# A nanobody against ribosomal protein bL21

The surface covered by this nanobody is made of several β-strands and an adjoining loop in the N-terminal half of the target, large ribosomal subunit protein bL21 from a Chloroflexota bacterium. All structures and binding effects described here are inferred by computation, and none is an experimental observation.

Target sequence: MGYAVFATGGKQYRVSPGDVIEVDRLDAEASGSMTFADVLLVSDEDGVHVGQPTVDGASVEASVLEHVRGRKIRIFTYRASKRRRRRMGHRQELTRVRIDSISAQPA

Starting nanobody: EVQLVESGGGLVQAGGSLRLSCAASGSISDALMVGWYRQAPGKQRVVVASILFDGFIAYSNSVKGRFTISRDNAKNTVYLQMNSLKPEDTAVYYCWLATRSLREYWGQGTQVTVSS

Computed backbone of the complex, before any changes:
């Protein structure tokens, strides 16, 4: 089973086909497809291909499932059973995607 | 720059065990990936086991259930415990590290020979 690591929004994600992940909100339309081209490495049965800085010819194809509000991004937890306090009302916007395939060129 | 030095190779009977160690000259805690490759005579170097930056561990199908990769970040050391060894595991085993800047470093290799 292969996997890849790609970068988007300054973050890195390890994925395999079939995974569902949440990334920082993207400008892609819901139910559309998208391609992550900033692939840092790809693993297959024969080895790991490390990019310089990206793996030439590699891409991760994904389906955009939905745009959602994610977890809070503050440094402490608001006690939800009482009342909201401080920065409780802001949530990170995310995009859920399903990884459809990983394409790679052999080194 | 990171230097990697393997140890623990040798000759072992089929069914036996060996533990490989890889000492790194620098910190491995921030590595994108660390792992082990092997190269059998006349064959390409292939991945055996790896630990990614998020702790995910992957094994080649041929070693699953028999080999265990681990690391000790305080000692900057990566290990490969090899159990139930088979003649087809005979190879030079290389320690390997990829940094987050995508630099790769390789050890010089340690020979593992499994006799039937």
């Amino acid at each position: 089973m292969g996997y890849a690591v790609f970068a988007t929004g300054g973050k890195q994600y390890r994925v395999s086909p079939g995974d569902v992940i949440e990334v920082d909100r993207l400008d892609a339309e819901a139910s559309g497809s998208m391609t992550f081209a900033d692939v840092l490495l790809v693993s297959d049965e024969d080895g790991v291909h490390v990019g310089q800085p990206t793996v030439d010819g590699a891409s991760v194809e994904a389906s955009v499932l939905e745009h959602v509000r994610g977890r809070k991004i503050r440094i402490f937890t608001y006690r939800a059973s009482k009342r909201r306090r401080r920065r409780m009302g802001h949530r990170q916007e995310l995009t859920r995607v399903r990884i459809d395939s990983i394409s790679a060129q052999p080194a | 720059e990171v230097q990697l030095v393997e140890s623990g190779g040798g000759l072992v009977q089929a069914g036996g065990s060996l533990r490989l160690s890889c000492a790194a000259s620098g910190s491995i805690s921030d590595a994108l990936m660390v792992g082990w490759y092997r190269q059998a005579p006349g064959k390409q170097r292939v991945v055996v086991a790896s630990i990614l930056f998020d702790g995910f561990i992957a094994y080649s199908n041929s070693v699953k259930g028999r080999f265990t990769i681990s690391r000790d970040n305080a000692k900057n050391t990566v290990y490969l415990q090899m159990n139930s060894l088979k003649p087809e595991d005979t190879a030079v085993y290389y320690c390997w590290l990829a940094t987050r800047s995508l630099r790769e470093y390789w050890g010089q290799g340690t020979q593992v020979t499994v006799s039937s």

Residues are numbered sequentially along each chain, without an antibody numbering scheme. Every replacement is in the binder. Each trial is made on, and compared with, the best design so far, called the template. The first template is the starting nanobody, which cannot be placed on the target with confidence.

## The CDR2 and CDR3 loops

Trial 1 combines Leu52Asp in CDR2 with Arg100Gly in CDR3, and predicted binding is weaker. Neither the variant nor the template has a reliable binding mode, so there are no contacts to explain the difference. The pair trades a hydrophobic side chain for a charged one and removes a long basic side chain, but the two effects cannot be separated. The starting sequence remains the template.

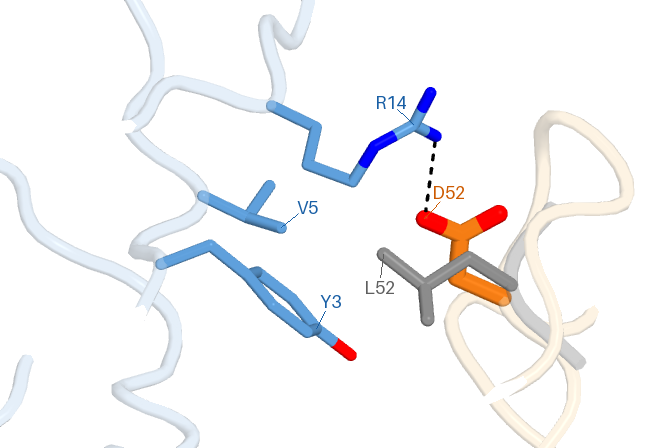
Leu52Asp is shown with target Tyr3, Val5 and Arg14, with the old side chain in gray, the new one in orange and target residues in blue, as in all close-ups. The close-ups each come from a single predicted structure, whose polar contacts are dashed; the discussion ignores those that don't recur across predictions.

Trial 2 makes the replacement Glu104Phe in CDR3. The variant is expected to be a much stronger binder. A well-defined complex now emerges, in which the new phenylalanine lies against target Val50, Gly51, Gln52 and Pro53, where a strand runs into a loop. This stretch has no positive side chain to pair with a glutamate, and burying a carboxylate there would mean stripping away its water for little return. An aromatic ring can instead cover the valine, the proline and the exposed backbone at glycine, which probably helps settle the binder in one orientation. Phe104 enters the template.

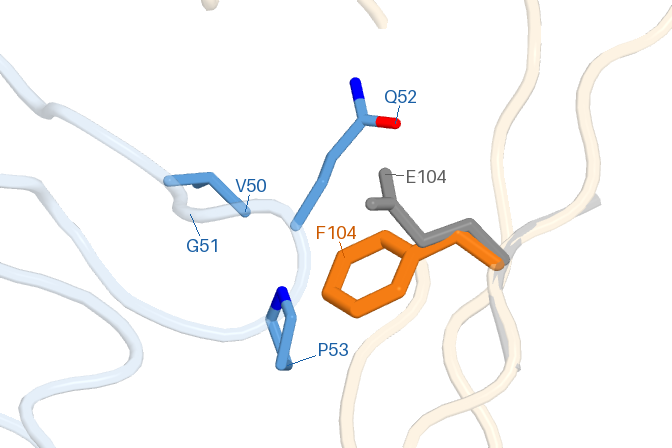
Glu104Phe is shown with target Val50, Gly51, Gln52 and Pro53, with the old binder superimposed on the new pose.

Trial 3 pairs Ala58Lys in CDR2 with Arg100Gln in CDR3, and predicted affinity falls sharply. In the template, binder Ala58 just grazes target Tyr3 and Val48, while binder Arg100 hydrogen-bonds to target Gln12, with backbone bonding involved as well. The variant no longer has a dependable position on the target. Lysine may be a poor match for the largely nonpolar tyrosine and valine, and the shorter glutamine may not reproduce the reach of arginine. Either could be responsible, and both are dropped.

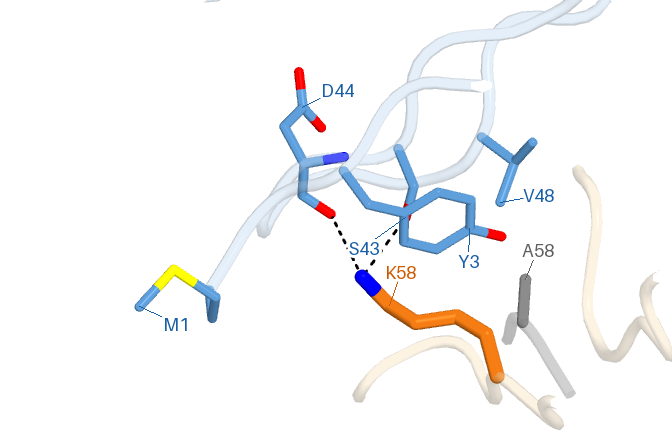
Ala58Lys is shown with target Tyr3 and Val48 and the surrounding Met1, Ser43 and Asp44.

## The strands around target Gln12 and Leu40

Trial 4 brings together Leu32Thr in CDR1, Ala58Val in CDR2 and Ala98Met in CDR3. The combination is favored by the calculation. Binder Thr32 still rests against target Gln12, as leucine does, and adds a hydrogen bond to it. Binder Val58 turns the marginal touch on target Tyr3 and Val48 into proper packing. Binder Met98 reaches target Leu40 and Pro53, whereas alanine makes no lasting contact.

There are losses too: binder Arg100 gives up a hydrogen bond to target Gln12, and binder Phe104 leaves target Val50 and Gly51. Each new side chain suits its neighbors, with a hydroxyl beside an amide and hydrocarbon against hydrocarbon, but the gain belongs to the set as a whole. All three are carried forward.

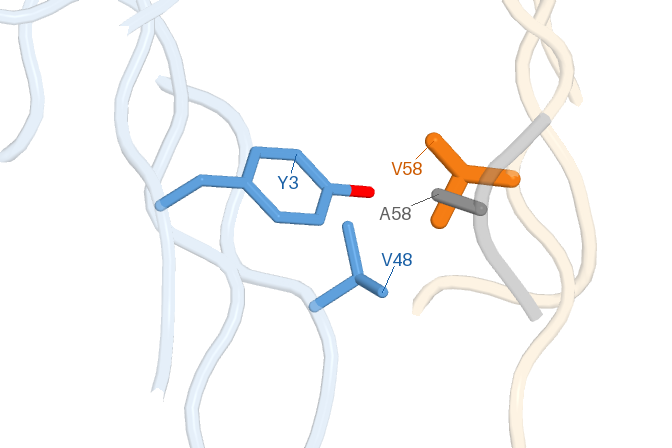
Ala58Val is shown with target Tyr3 and Val48.

Trial 5 tests Met33Tyr in CDR1, which is predicted to be deleterious. Binder Met33 sits on the adjacent target residues Leu40 and Leu41. Tyrosine keeps Leu40 and reaches target Val5 and Val50, but loses Leu41. The wider reach brings no benefit, perhaps because a flexible methionine follows the shape of the leucine pair better than a rigid ring with a polar tip. The template keeps Met33.

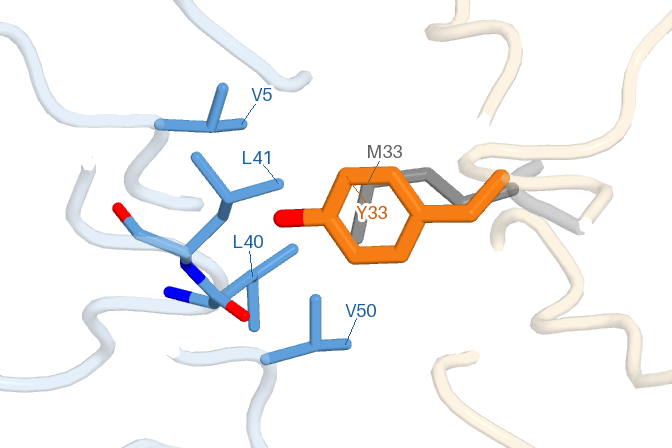
Met33Tyr is shown with target Val5, Leu40, Leu41 and Val50.

In trial 6 the replacement is Thr32Tyr, one position earlier in CDR1. Predicted binding is much weaker. The tyrosine stays against target Gln12 and extends to target Leu40, but the hydrogen bond made by threonine disappears. Although both side chains carry a hydroxyl, tyrosine holds it much farther from the backbone. The ring may also crowd Leu40, which binder Met33 and Met98 already contact. Thr32 stays.

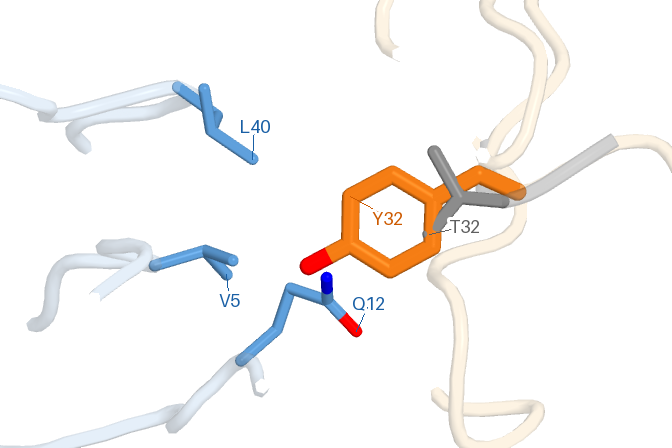
Thr32Tyr is shown with target Val5, Gln12 and Leu40.

Trial 7 combines Met33Ala in CDR1 with Phe104Tyr in CDR3, and the pair is strongly disfavored by the calculation. Alanine is too short to maintain contact with target Leu40 and Leu41, whereas binder Tyr104 lies on target Gln52 just as phenylalanine does. Elsewhere, binder Met98 loses target Leu40, and framework Val47 of the binder loses target Val48. The contacts point toward the missing methionine as the larger problem, though a cost from the added hydroxyl cannot be excluded. Neither replacement is kept.

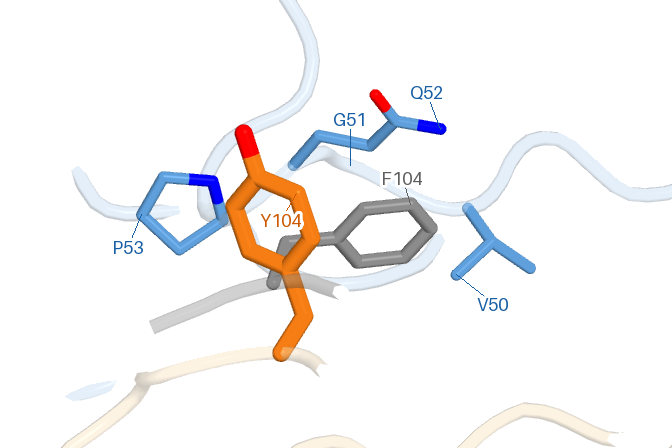
Phe104Tyr is shown with target Val50, Gly51, Gln52 and Pro53.

Trial 8 changes all three loops, with Met33Glu, Phe53Tyr and Trp96Tyr. The variant is expected to be a far weaker binder, and its placement becomes uncertain. In the template, binder Met33 covers the target's leucine pair, binder Phe53 spans target Val5, Gln12, Tyr13 and Arg14, and binder Trp96 rests on target Val50. A carboxylate facing leucines is the most obvious chemical mismatch. However, the added hydroxyl at 53 and the smaller ring at 96 may also matter. The template is unchanged.

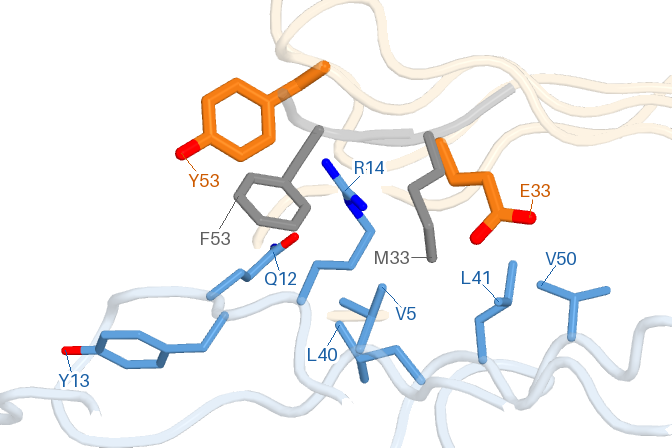
Phe53Tyr and Met33Glu are shown with target Val5, Gln12, Tyr13, Arg14, Leu40, Leu41 and Val50, with the variant superimposed on the template's pose.

## The patches at target Arg14, Pro53 and Gln12

Trial 9 introduces Phe56Arg in CDR2, and predicted affinity drops steeply. Binder Phe56 lies against target Tyr3 and Arg14, where a ring can engage both an aromatic neighbor and a positively charged group. With arginine in its place, no trustworthy complex is obtained. A plausible reading is that the replacement both removes the ring packing and brings a positive charge toward target Arg14. As a single replacement, it gives direct support for retaining Phe56.

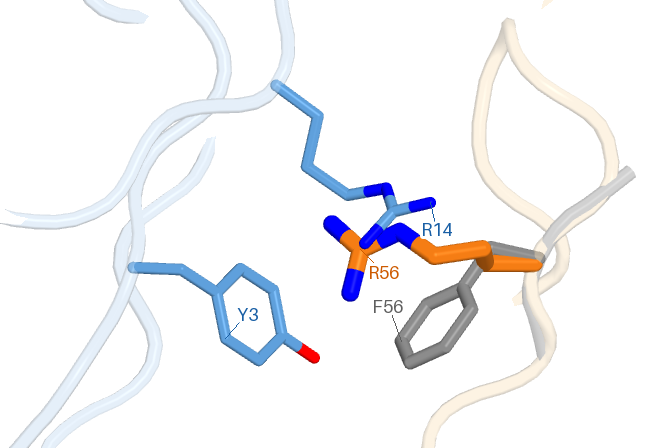
Phe56Arg is shown with target Tyr3 and Arg14, with the variant superimposed on the template's pose.

Trial 10 makes the replacement Met98Asp in CDR3. The calculation disfavors it. Methionine bridges target Leu40 and Pro53, while aspartate loses the leucine and only brushes the proline. The new side chain is shorter and carries a charge that neither of these nonpolar residues can complement. This suggests that the methionine acquired in trial 4 does useful work, and it stays in the template.

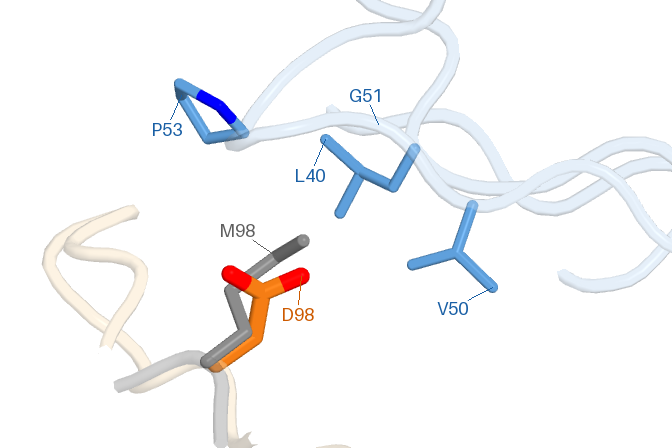
Met98Asp is shown with target Leu40, Val50, Gly51 and Pro53.

Trial 11 combines Thr32Tyr, Phe56Leu and Leu102Phe, one in each loop. The set is predicted to be highly deleterious, and the binder's orientation is left unresolved. At stake are the hydrogen bond from binder Thr32 to target Gln12, the packing of binder Phe56 on target Tyr3 and Arg14, and that of binder Leu102 on target Leu40 and Pro53. Thr32Tyr alone carries a large predicted penalty in trial 6, so this result says little about the other two replacements. None is adopted.

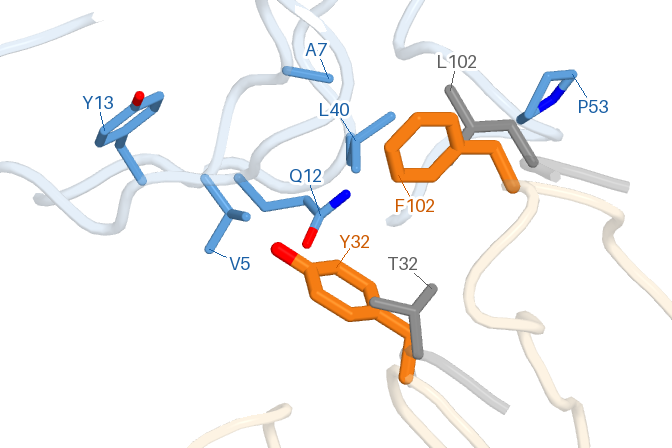
Leu102Phe and Thr32Tyr are shown with target Val5, Ala7, Gln12, Tyr13, Leu40 and Pro53.

Trial 12 tests Thr32Lys in CDR1, and the variant is expected to be a weaker binder. Lysine both touches target Gln12 and hydrogen-bonds to it, as threonine does, so the contacts do not account for the result. A long, charged side chain may pay more in lost flexibility and hydration to make the same interaction. Taken with the tyrosine result, this suggests a preference for a compact residue, and Thr32 is retained.

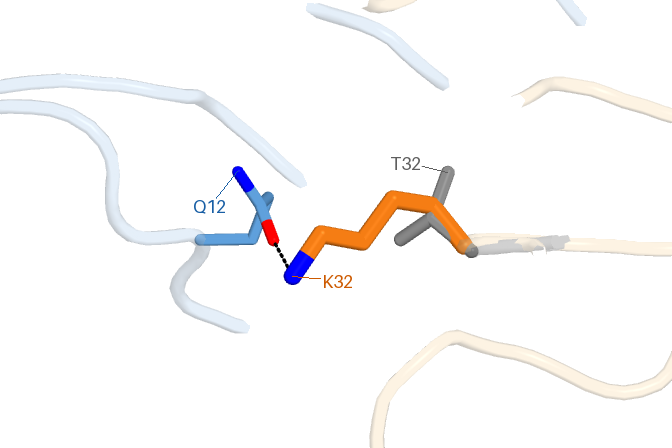
Thr32Lys is shown with target Gln12.

## The edge of CDR2 and the contacts from target Val48 to Pro53

Trial 13 pairs Gly55Asp with Ile57Leu, on either side of binder Phe56. Predicted affinity rises. Neither position makes a persistent contact with the target before or after the change, so direct interactions offer no explanation. The pair might influence the shape of CDR2, which presents Phe53 and Phe56 to the target, but this is conjecture. Both replacements join the template.

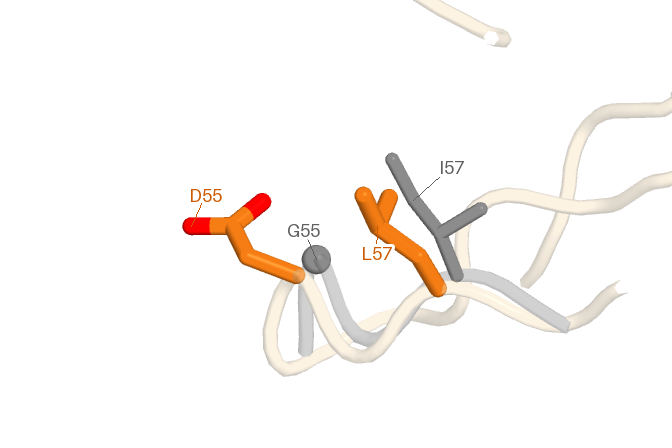
Gly55Asp and Ile57Leu are shown with no target residue close enough to be drawn.

Trial 14 makes three replacements in CDR3: Trp96Glu, Arg100Pro and Leu102Val. Predicted binding is weaker. Glutamate abandons the tryptophan's contact with target Val50. In this template binder Arg100 hydrogen-bonds to target Gln12, whereas proline, which has no hydrogen to donate, only skims it. The shorter valine keeps target Pro53 but loses target Leu40.

The effects extend to unchanged residues. Binder Met98 leaves target Leu40 and Pro53, and framework Tyr37 of the binder loses its hydrogen bond to target Gln52. Binder Phe104 gains contact with Pro53, apparently too little to compensate. The decline cannot be assigned to one replacement, and all three are set aside.

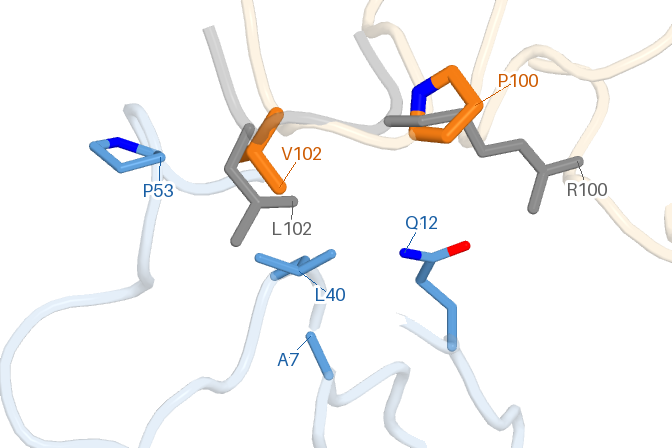
Leu102Val and Arg100Pro are shown with target Ala7, Gln12, Leu40 and Pro53.

Trial 15 combines Leu102Glu with Phe104Leu, both in CDR3, and the variant is expected to be a much weaker binder. Binder Glu102 still lies on target Leu40 and Pro53, but its negative charge comes close to that of target Asp38. Binder Leu104 keeps the contact with target Gln52, while binder Tyr37 loses its hydrogen bond to that residue. Repulsion between the acids is a likely contributor, although the loss of the ring at 104 may share the cost. The template keeps Leu102 and Phe104.

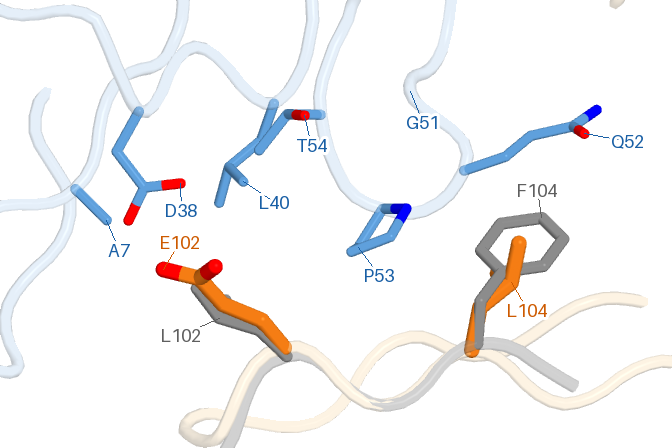
Leu102Glu and Phe104Leu are shown with target Ala7, Asp38, Leu40, Gly51, Gln52, Pro53 and Thr54.

Trial 16 introduces Val58Arg in CDR2. It is heavily disfavored by the calculation. In this template valine sits on target Val48, whereas arginine lies against target Tyr3 instead. Contacts then shift across the interface: binder Asp54 loses its salt bridge with target Arg14, binder Tyr37 its hydrogen bond to target Gln52, and binder Val47 its contact with target Val50.

In exchange, binder Met33 meets target Val5, binder Leu52 meets target Tyr3, and binder Arg100 gains a backbone hydrogen bond with target Gln12. The pattern suggests that a long, charged residue at 58 pushes the binder into a less favorable fit, which is also consistent with the lysine variant in trial 3. Val58 stays.

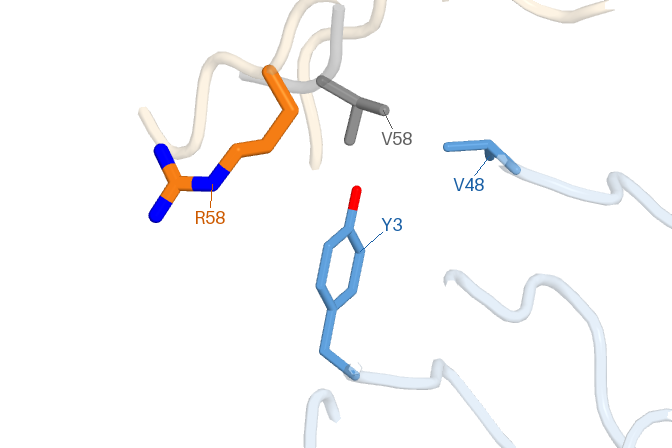
Val58Arg is shown with target Tyr3 and Val48.

Trial 17 pairs Met98Arg with Arg103Lys in CDR3, and predicted affinity falls. Binder Arg98 stays against target Leu40 and hydrogen-bonds to the target backbone at Leu40, Gly51 and Pro53, but lacks the methionine's packing on Pro53. Position 103 makes no stable contact with either side chain. Binder Leu102 also loses target Pro53, while binder Met33 gains target Val5 and binder Phe104 gains target Val50. The new hydrogen bonds may not repay the cost of burying a charge and uncovering the proline, though an indirect effect of Lys103 remains possible. The pair is not kept.

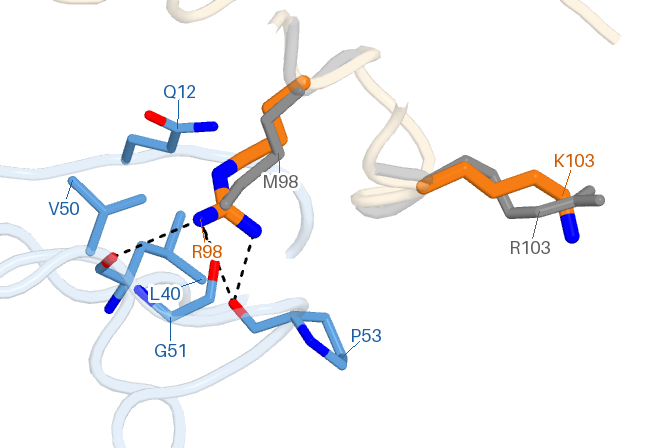
Met98Arg and Arg103Lys are shown with target Gln12, Leu40, Val50, Gly51 and Pro53.

## The whole interface

The best design overall is the template from trial 13, carrying Leu32Thr, Gly55Asp, Ile57Leu, Ala58Val, Ala98Met and Glu104Phe. It is expected to be a far stronger binder than the starting nanobody, and its interface is modelled with confidence.

Final nanobody: EVQLVESGGGLVQAGGSLRLSCAASGSISDATMVGWYRQAPGKQRVVVASILFDDFLVYSNSVKGRFTISRDNAKNTVYLQMNSLKPEDTAVYYCWLMTRSLRFYWGQGTQVTVSS

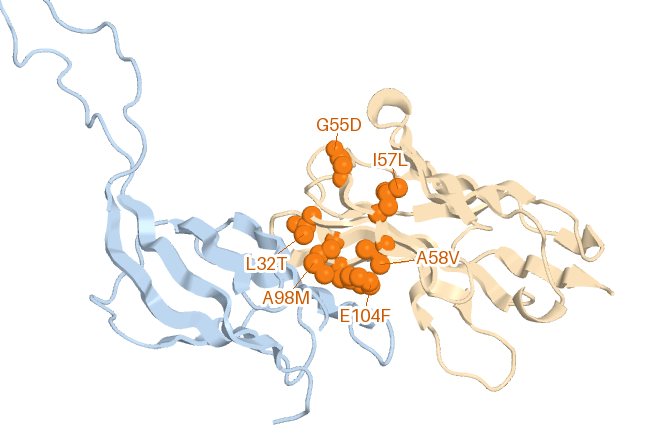
The whole final complex is shown with the target in pale blue, the binder in pale orange and the side chains that differ from the start as orange spheres.

The predictions favor a binder that covers the target's nonpolar strand residues with well-fitting hydrophobic side chains. Flexible methionines suit binder position 33, on target Leu40 and Leu41, and position 98, on target Leu40 and Pro53, where binder Leu102 joins it. Binder Val47, Val58 and Trp96 cover the patch formed by target Val48 and Val50. Aromatic rings occupy the flanks: binder Phe53 lies across target Val5 and Gln12 to Arg14, Phe56 against target Tyr3 and Arg14, and Phe104 on target Gln52. Single replacements support the choices at 32, 33, 56, 58, 98 and 104, while the evidence elsewhere is less direct.

Polar groups are favored where the target offers a partner. Binder Asp54 pairs with target Arg14, and binder Tyr37 and Arg100 hydrogen-bond to target Gln52 and Gln12, respectively. Position 32 prefers a compact threonine beside target Gln12, although its hydrogen bond does not persist in the final model. The calculations argue against tyrosine at 32 or 33, lysine at 32, arginine at 56 or 58, aspartate at 98, glutamate at 104 and probably an acid at 102 near target Asp38. On this surface, extra reach or extra hydrogen bonds are not predicted to make up for the loss of close nonpolar packing.